Engineer: The target is the transcriptional activator HlyU from Hyphomicrobiales.

Target sequence: MSFLKRLFGGGARETAAEPAPAKQVEHKGFTIVAMPYKADGQYQTCGVVFREIDGVVKEHKFIRADRFAGIEDAAEVSIRKGIQLVDEQGERIFDRD

Starting binder sequence: SRREREIERAREILRARPGAKDLYVLFYLLRQAGISPNVAFHVAREFERLYRALEAAERRRSQ

Predicted complex (target, then binder):
């Protein structure tokens, strides 16, 4: 029995397993979180870039076409794509929801 | 109780961080603030559900 089920079961209301990010990094003041998900028997590349700017949290979620059999590969590529977004756009990544 | 105080602290943390709406972002902010995993997930889900409900209500009013 996984430790995570025990942790969630410690609350009176919650019985589902916690969703956890597969990987995370800090890059140029941005936080990048990999969130690959199962699609067509593989893991879809997916993540979120976020940062607090002027007292407000800004978020940009991204999905890319790359899919992998292993979640670790999907997470690594998701992080790499997030880093690329930050390098290319900086704070402009938040100009559209 | 200790758990109830931690839940209230987590709520205060998220109320002070406007803009965060995604479940993973909410959870991450709470974990970085030292909130235990169980409480962080519970409160992050609470806020994510509230923000989703607010957005749905706003859509209905604008139609």
């Amino acid at each position: 029995m996984s430790f995570l089920k025990r942790l969630f079961g410690g609350g009176a209301r919650e019985t589902a397993a916690e969703p956890a990010p597969a990987k995370q990094v800090e890059h140029k003041g941005f936080t990048i979180v990999a969130m690959p998900y199962k699609a067509d028997g593989q893991y879809q590349t997916c993540g979120v870039v976020f940062r607090e700017i002027d007292g407000v949290v800004k978020e940009h979620k991204f999905i890319r076409a790359d899919r992998f059999a292993g979640i670790e590969d999907a997470a690594e590529v998701s992080i790499r794509k997030g880093i690329q977004l930050v390098d290319e756009q900086g704070e402009r990544i938040f100009d559209r929801d | 109780s200790r758990r109830e105080r931690e839940i209230e602290r987590a709520r205060e943390i998220l109320r002070a961080r406007p803009g965060a709406k995604d479940l993973y972002v909410l959870f991450y902010l709470l974990r970085q603030a030292g909130i235990s995993p169980n409480v962080a997930f519970h409160v992050a889900r609470e806020f994510e559900r509230l923000y989703r409900a607010l957005e749905a209500a706003e859509r209905r009013r604008s139609q």

Analyst: Every structure and effect described here comes from a computed prediction of the interface, not from measurement.

Engineer: The first trial puts alanine in place of Pro18 and glutamate in place of Asp22 in the binder's loop, with isoleucine in place of Val25 in helix 2. What happens?

Analyst: It ranks worse, so the starting design remains the baseline. There, Pro18 makes a backbone-to-backbone hydrogen bond with target Val57, the Asp22 backbone bonds to target Glu59, and Val25 rests against target Val48, Phe50 and Glu59. The variant has no reliable placement, so its contacts cannot show what is responsible.

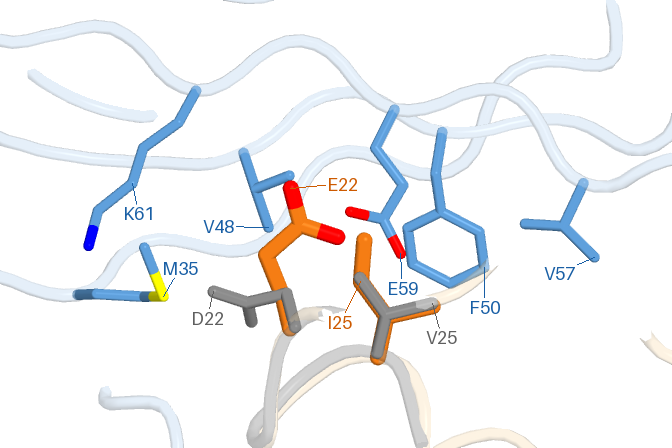
Isoleucine at 25 and glutamate at 22 are overlaid on the earlier pose near target Val48, Phe50 and Glu59, with old side chains gray, new ones orange and target residues blue. Dashes in these pictures mark polar contacts in a single prediction; only those that persist from model to model count as bonds in the text.

Engineer: What about valine in place of Phe27, lysine in place of Leu29 and asparagine in place of Gln32, all in helix 2?

Analyst: That ranks worse, and its position on the target is uncertain. In the baseline, Phe27 lies against target Glu18, Leu29 grazes target Phe50 and Val57, and Gln32 has no lasting partner. A charged lysine may suit that hydrophobic patch poorly, though it is not tested alone.

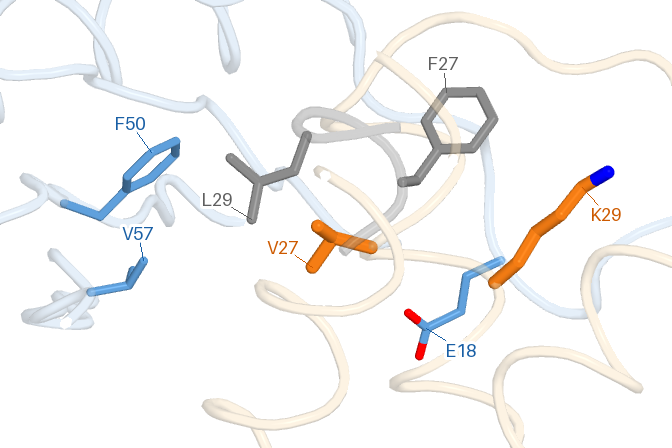
Valine at 27 and lysine at 29 appear with target Glu18, Phe50 and Val57.

Engineer: In the loop, how does the binder fare with asparagine in place of Arg17, tyrosine in place of Pro18 and alanine in place of Gly19?

Analyst: It ranks worse. Baseline Arg17 forms a salt bridge with target Glu52, Pro18 bonds to target Val57, and Gly19 brushes the same strand. No dependable pose emerges for the variant. Proline restricts a backbone and glycine permits unusual turns, so replacing both could reshape the loop.

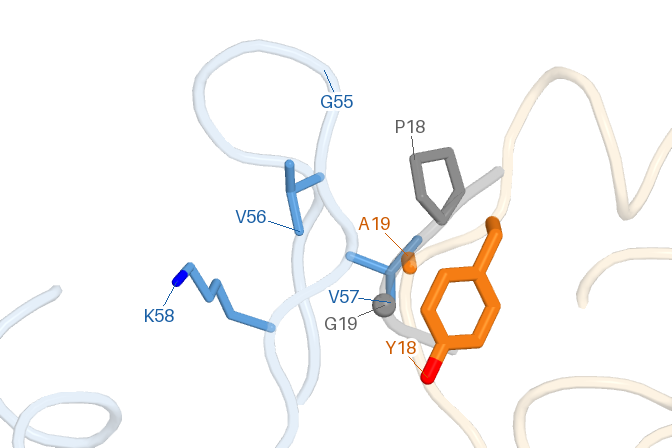
Tyrosine at 18 and alanine at 19 are overlaid on the earlier pose beside target Gly55 through Lys58.

Engineer: And glutamate in place of Asp22 by itself?

Analyst: The design ranks worse. Asp22 bonds to target Glu59 through its backbone, while the glutamate variant cannot be placed with confidence. The charge is unchanged, which suggests that length matters: an extra methylene might bring the carboxylate too near the target's acid.

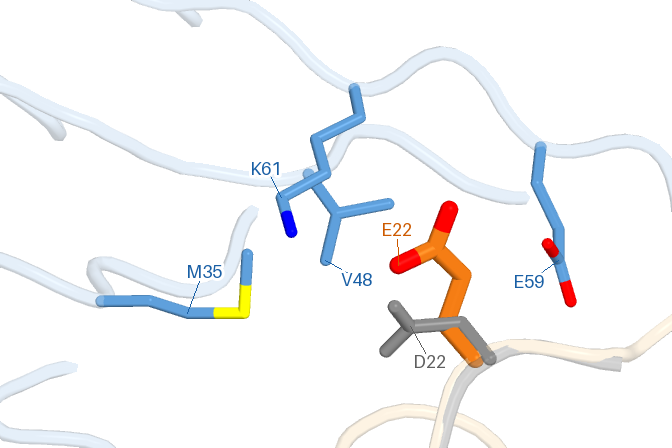
Glutamate at 22 is overlaid on the earlier pose near target Glu59 and Lys61.

Engineer: Suppose helix 2 takes tyrosine in place of Phe27 and isoleucine in place of Tyr28, and helix 3 takes arginine in place of Ala56.

Analyst: This ranks better and becomes the baseline. The pose shifts, and the ring at 27 moves from target Glu18 to Pro19. Tyr28 hydrogen-bonds to target Gln24 and touches Gln24, Thr31 and Phe50; isoleucine gives up that bond and sits against target Gln24, Val33 and Phe50. Its branched hydrocarbon may fit this largely nonpolar surface well, but the substitutions share the credit. Position 56 has no stable contact before or after.

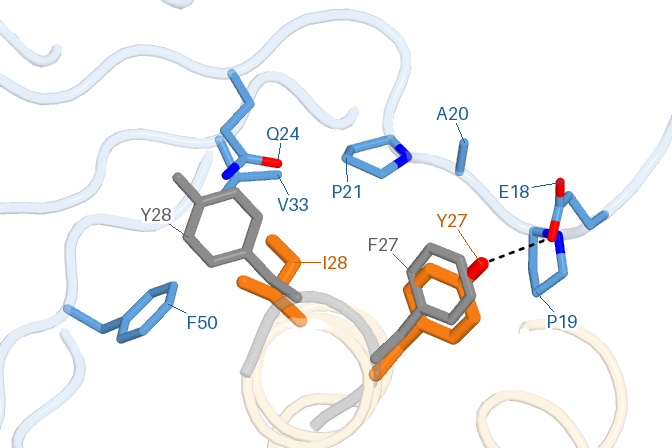
Isoleucine at 28 and tyrosine at 27 appear with target Pro19, Gln24, Val33 and Phe50.

Engineer: What does asparagine in place of Asp22 do in the loop?

Analyst: It ranks better and is carried forward. The backbone hydrogen bond to target Glu59 persists, so no new bond explains the gain. Asparagine is about the size of aspartate but neutral, and it plausibly relieves repulsion from that glutamate.

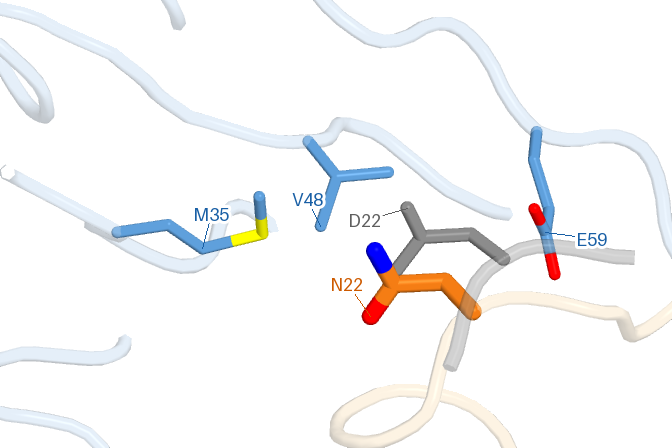
Asparagine at 22 is shown with target Met35, Val48 and Glu59.

Engineer: How about tryptophan in place of Tyr24, with arginine in place of both Val25 and Tyr27, in helix 2?

Analyst: Those rank far worse, with no trustworthy pose. In the baseline, Tyr24 covers target Pro21, Val33 and Met35, Val25 meets target Val48, Phe50 and Glu59, and Tyr27 hydrogen-bonds to target Glu18 while touching Pro19. A larger ring at 24 and a long, charged side chain at 25 could crowd this mostly hydrophobic center.

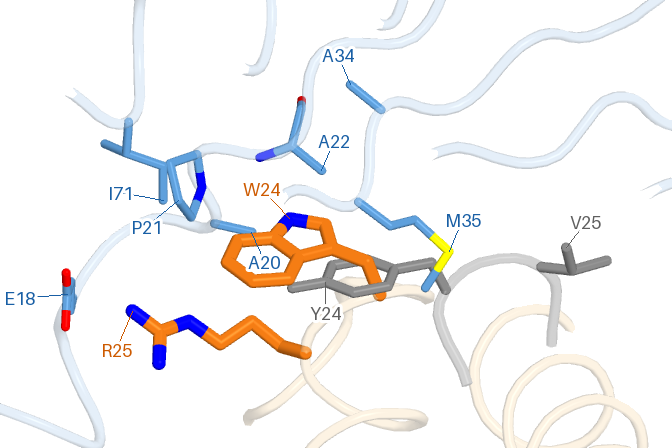
Tryptophan at 24 and arginine at 25 appear with target Glu18, Pro21 and Met35.

Engineer: Back in the loop, what follows from glutamate in place of Asn22?

Analyst: The binder ranks far worse. The baseline's backbone bond to target Glu59 gives way to an uncertain arrangement. This single substitution adds both length and negative charge, consistent with the idea that the neighboring target acid repels it.

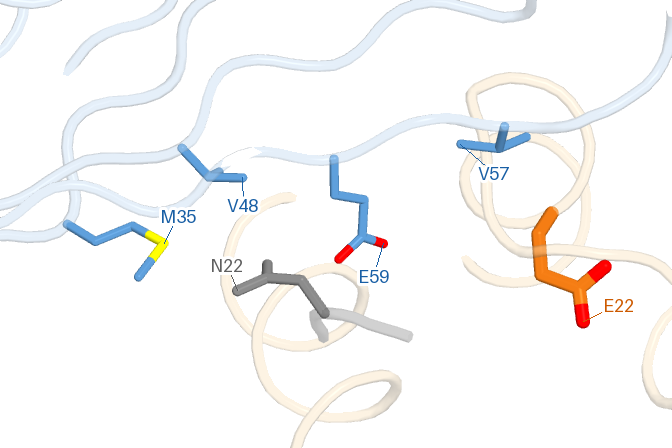
Glutamate replacing Asn22 is overlaid on the earlier pose near target Val48 and Glu59.

Engineer: This trial has phenylalanine in place of Tyr24 and glutamate in place of Gln32 in helix 2, plus valine in place of Phe41 in helix 3. How does it rank?

Analyst: Worse, and it adopts a different pose. The ring at 24 keeps target Met35 but trades Pro21 and Val33 for Tyr37, Cys46, Lys61 and Ile63. Position 41 moves from target Pro19 to Val33, and position 32 loses its faint contact with target Glu26. Like charges may repel there, although the rearrangement obscures individual effects.

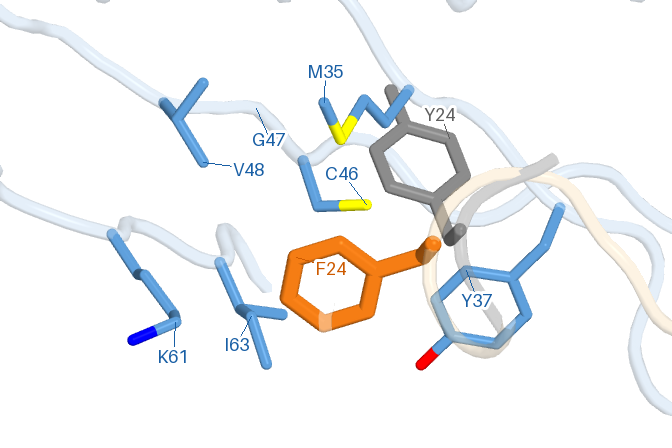
Phenylalanine at 24 appears with target Met35, Tyr37 and Ile63, with the old binder overlaid on the new pose.

Engineer: What about alanine in place of Asn22, methionine in place of Tyr24 and, in helix 3, leucine in place of Arg52?

Analyst: That combination ranks far worse and lacks a credible placement. Baseline Arg52 has no regular partner, whereas Asn22 bonds to target Glu59 and Tyr24 spans target Pro21, Val33 and Met35. Flexible methionine may replace a flat ring poorly, and alanine may alter the loop, but neither effect is isolated.

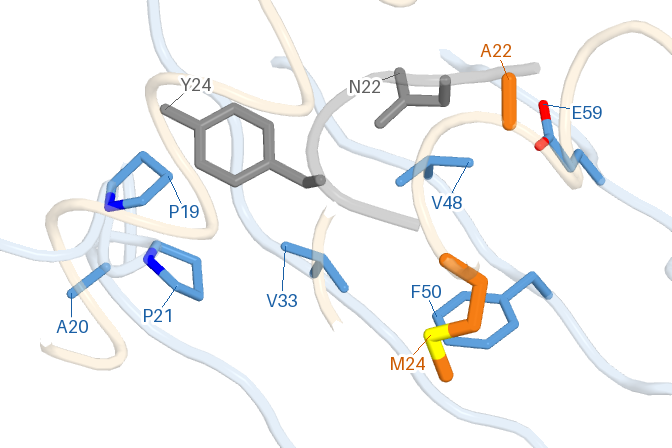
Methionine at 24 and alanine at 22 are overlaid on the earlier pose near target Pro21, Val33 and Glu59.

Engineer: And phenylalanine in place of Ala20 in the loop, with isoleucine in place of Tyr27 and tryptophan in place of Arg52?

Analyst: The result ranks far worse, leaving the new contacts unresolved. Ala20 fits against target Val57, where a bulky ring might lack room. Isoleucine also has no hydroxyl to reproduce the hydrogen bond from Tyr27 to target Glu18. Position 52 has no steady contact to lose.

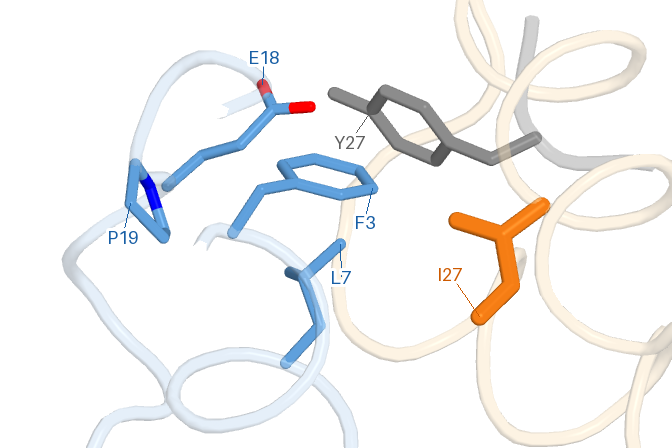
Isoleucine at 27 is shown with target Phe3, Leu7, Glu18 and Pro19.

Engineer: What happens with alanine in place of Pro18, arginine in place of Lys21 and alanine in place of Val25?

Analyst: It ranks far worse, and the binder sits differently. Loop positions 18 and 21 lose their backbone bonds to target Val57 and Glu59 and only skim the target's N-terminal region, around Leu7. In helix 2, Ala25 retains none of valine's packing. It may be too small to fill the space by target Val48 and Phe50, though the loop substitutions could contribute.

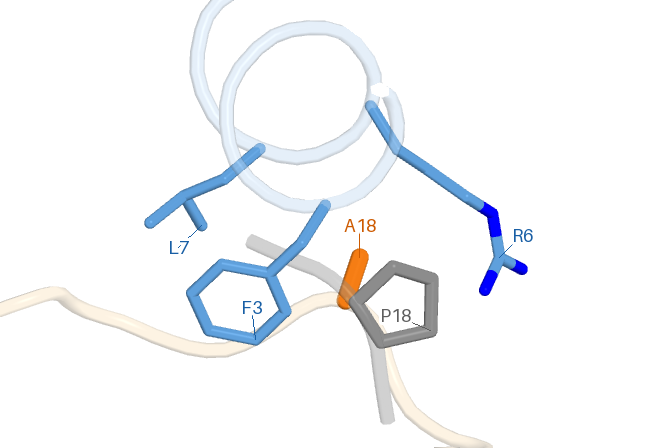
Alanine at 18 appears with target Phe3, Arg6 and Leu7, with the old binder overlaid on the new pose.

Engineer: How does glutamine in place of Ile28 fare alone in helix 2?

Analyst: It ranks far worse. Isoleucine lies against target Gln24, Val33 and Phe50, while glutamine finds no consistent partner and the pose changes. A polar amide is costly to bury without hydrogen bonds, so this site probably needs the nonpolar surface that isoleucine or a tyrosine ring supplies.

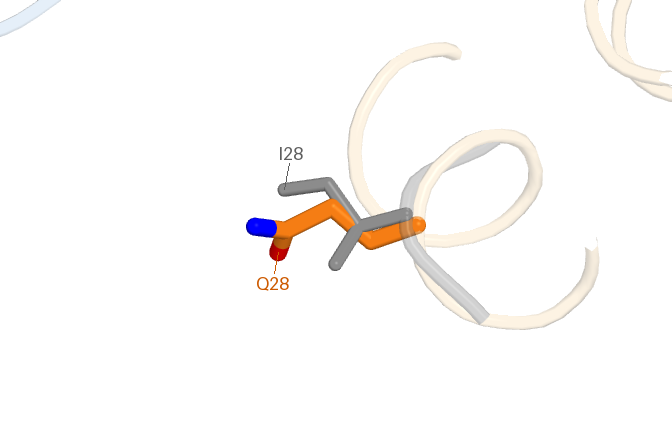
Glutamine at 28 is shown with the old binder overlaid on the new pose and no target residue close enough to draw.

Engineer: Suppose arginine goes in place of Lys21 in the loop, Gln32 in helix 2 and Phe41 in helix 3.

Analyst: The design ranks better, and all three enter the baseline. Where Gln32 only grazes target Glu26, Arg32 forms a salt bridge with it and hydrogen-bonds to target Thr31. Arginine's reach and positive charge offer a likely explanation, though this substitution is not tested separately. Arg21 preserves the backbone bond to target Glu59. Meanwhile, position 41 loses its contact with target Pro19, and Tyr24 loses target Pro21.

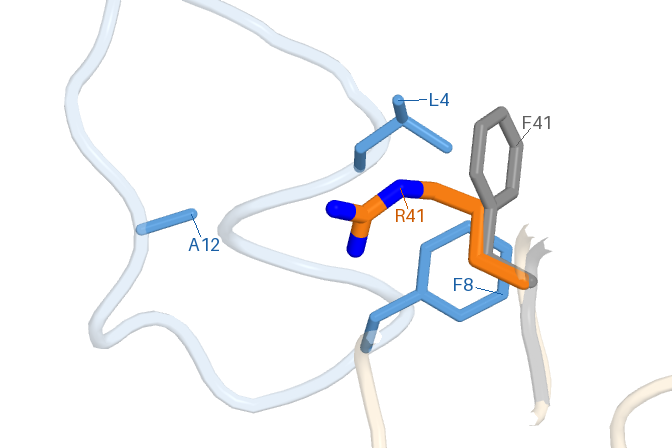
Arginine at 41 appears with target Leu4, Phe8 and Ala12, with the old binder overlaid on the new pose.

Engineer: What about alanine in place of Arg3 in helix 1, with glutamine in place of Arg17 and glutamate in place of Asn22 in the loop?

Analyst: That ranks far worse and yields no convincing pose. Baseline Arg3 has no persistent contact, Arg17 only brushes target Glu52 and Val57, and Asn22 bonds to target Glu59. Glutamate at 22 is the main suspect, since it lowers the ranking on its own.

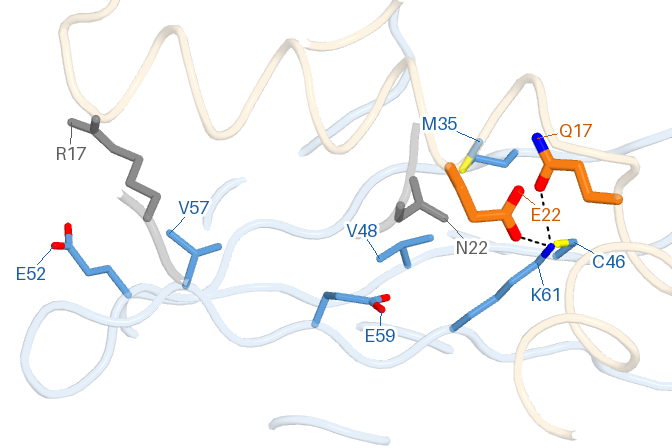
Glutamate at 22 and glutamine at 17 appear with target Glu52, Val57 and Glu59.

Engineer: And glutamine in place of Arg17, with phenylalanine in place of Leu23 in helix 2 and glutamate in place of Ala53 in helix 3?

Analyst: This ranks better and is kept. Instead of arginine's glancing contacts, Gln17 hydrogen-bonds to the backbone of target Gly55 and Val57 and rests against Val56 and Val57. An amide can both donate and accept hydrogen bonds, which may suit that exposed backbone. The pose shifts, bringing binder Tyr24 onto target Pro21, Leu29 onto target Val57 and Arg32 onto target Phe50. Positions 23 and 53 have no stable target contact in either design, but could help indirectly.

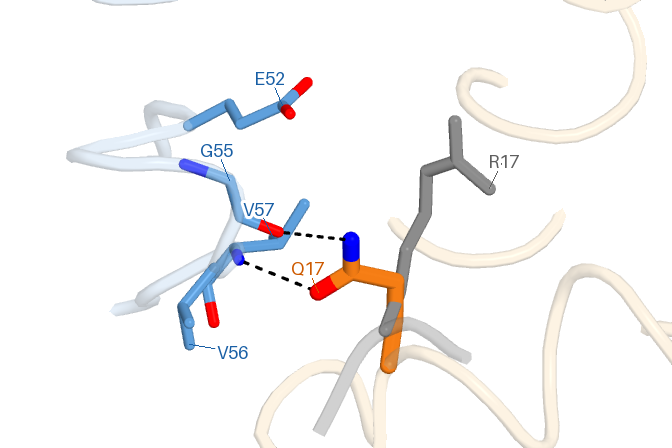
Glutamine at 17 appears with target Gly55, Val56 and Val57, with the old binder overlaid on the new pose.

Engineer: Which design is best overall?

Analyst: The one from that trial, which ranks far better than the start and has a confidently predicted interface. It carries Gln17, Arg21, Asn22, Phe23, Tyr27, Ile28, Arg32, Arg41, Glu53 and Arg56.

Final sequence: SRREREIERAREILRAQPGARNFYVLYILLRRAGISPNVARHVAREFERLYRELERAERRRSQ

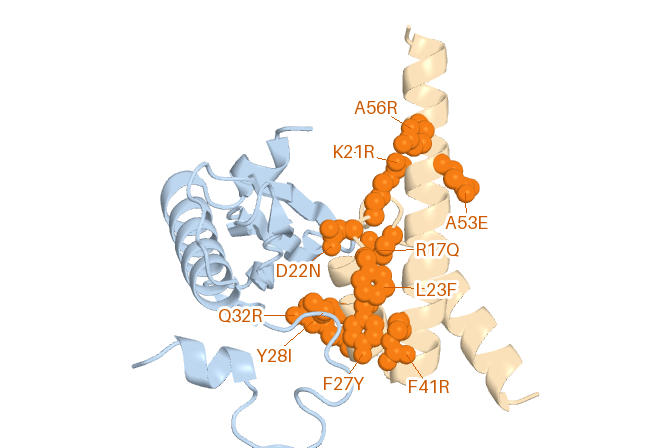
The final complex shows the target in pale blue and the binder in pale orange, with side chains that differ from the start as orange spheres.

Engineer: What does this target want from a binder?

Analyst: The predictions favor a loop that hydrogen-bonds along target Gly55 to Glu59, using glutamine at 17 and the backbone at 21 and 22, with a small alanine at 20. Position 22 does best with short, neutral asparagine among the residues tried.

On helix 2, they favor tyrosines at 24 and 27 near target Pro21, and nonpolar Val25, Ile28 and Leu29 across target Val48, Phe50 and Val57. Arginine at 32 adds a charge partner for target Glu26, while Pro37 and Arg41 in helix 3 rest against target Glu18.

The clearest things to avoid, supported by single substitutions, are glutamate at 22 and glutamine at 28. With less certainty, because those substitutions come in groups, the predictions also disfavor replacing Pro18 or Tyr24, adding bulk at 20, changing the size of Val25, and putting positive charge at 25 or 29 or negative charge at 32.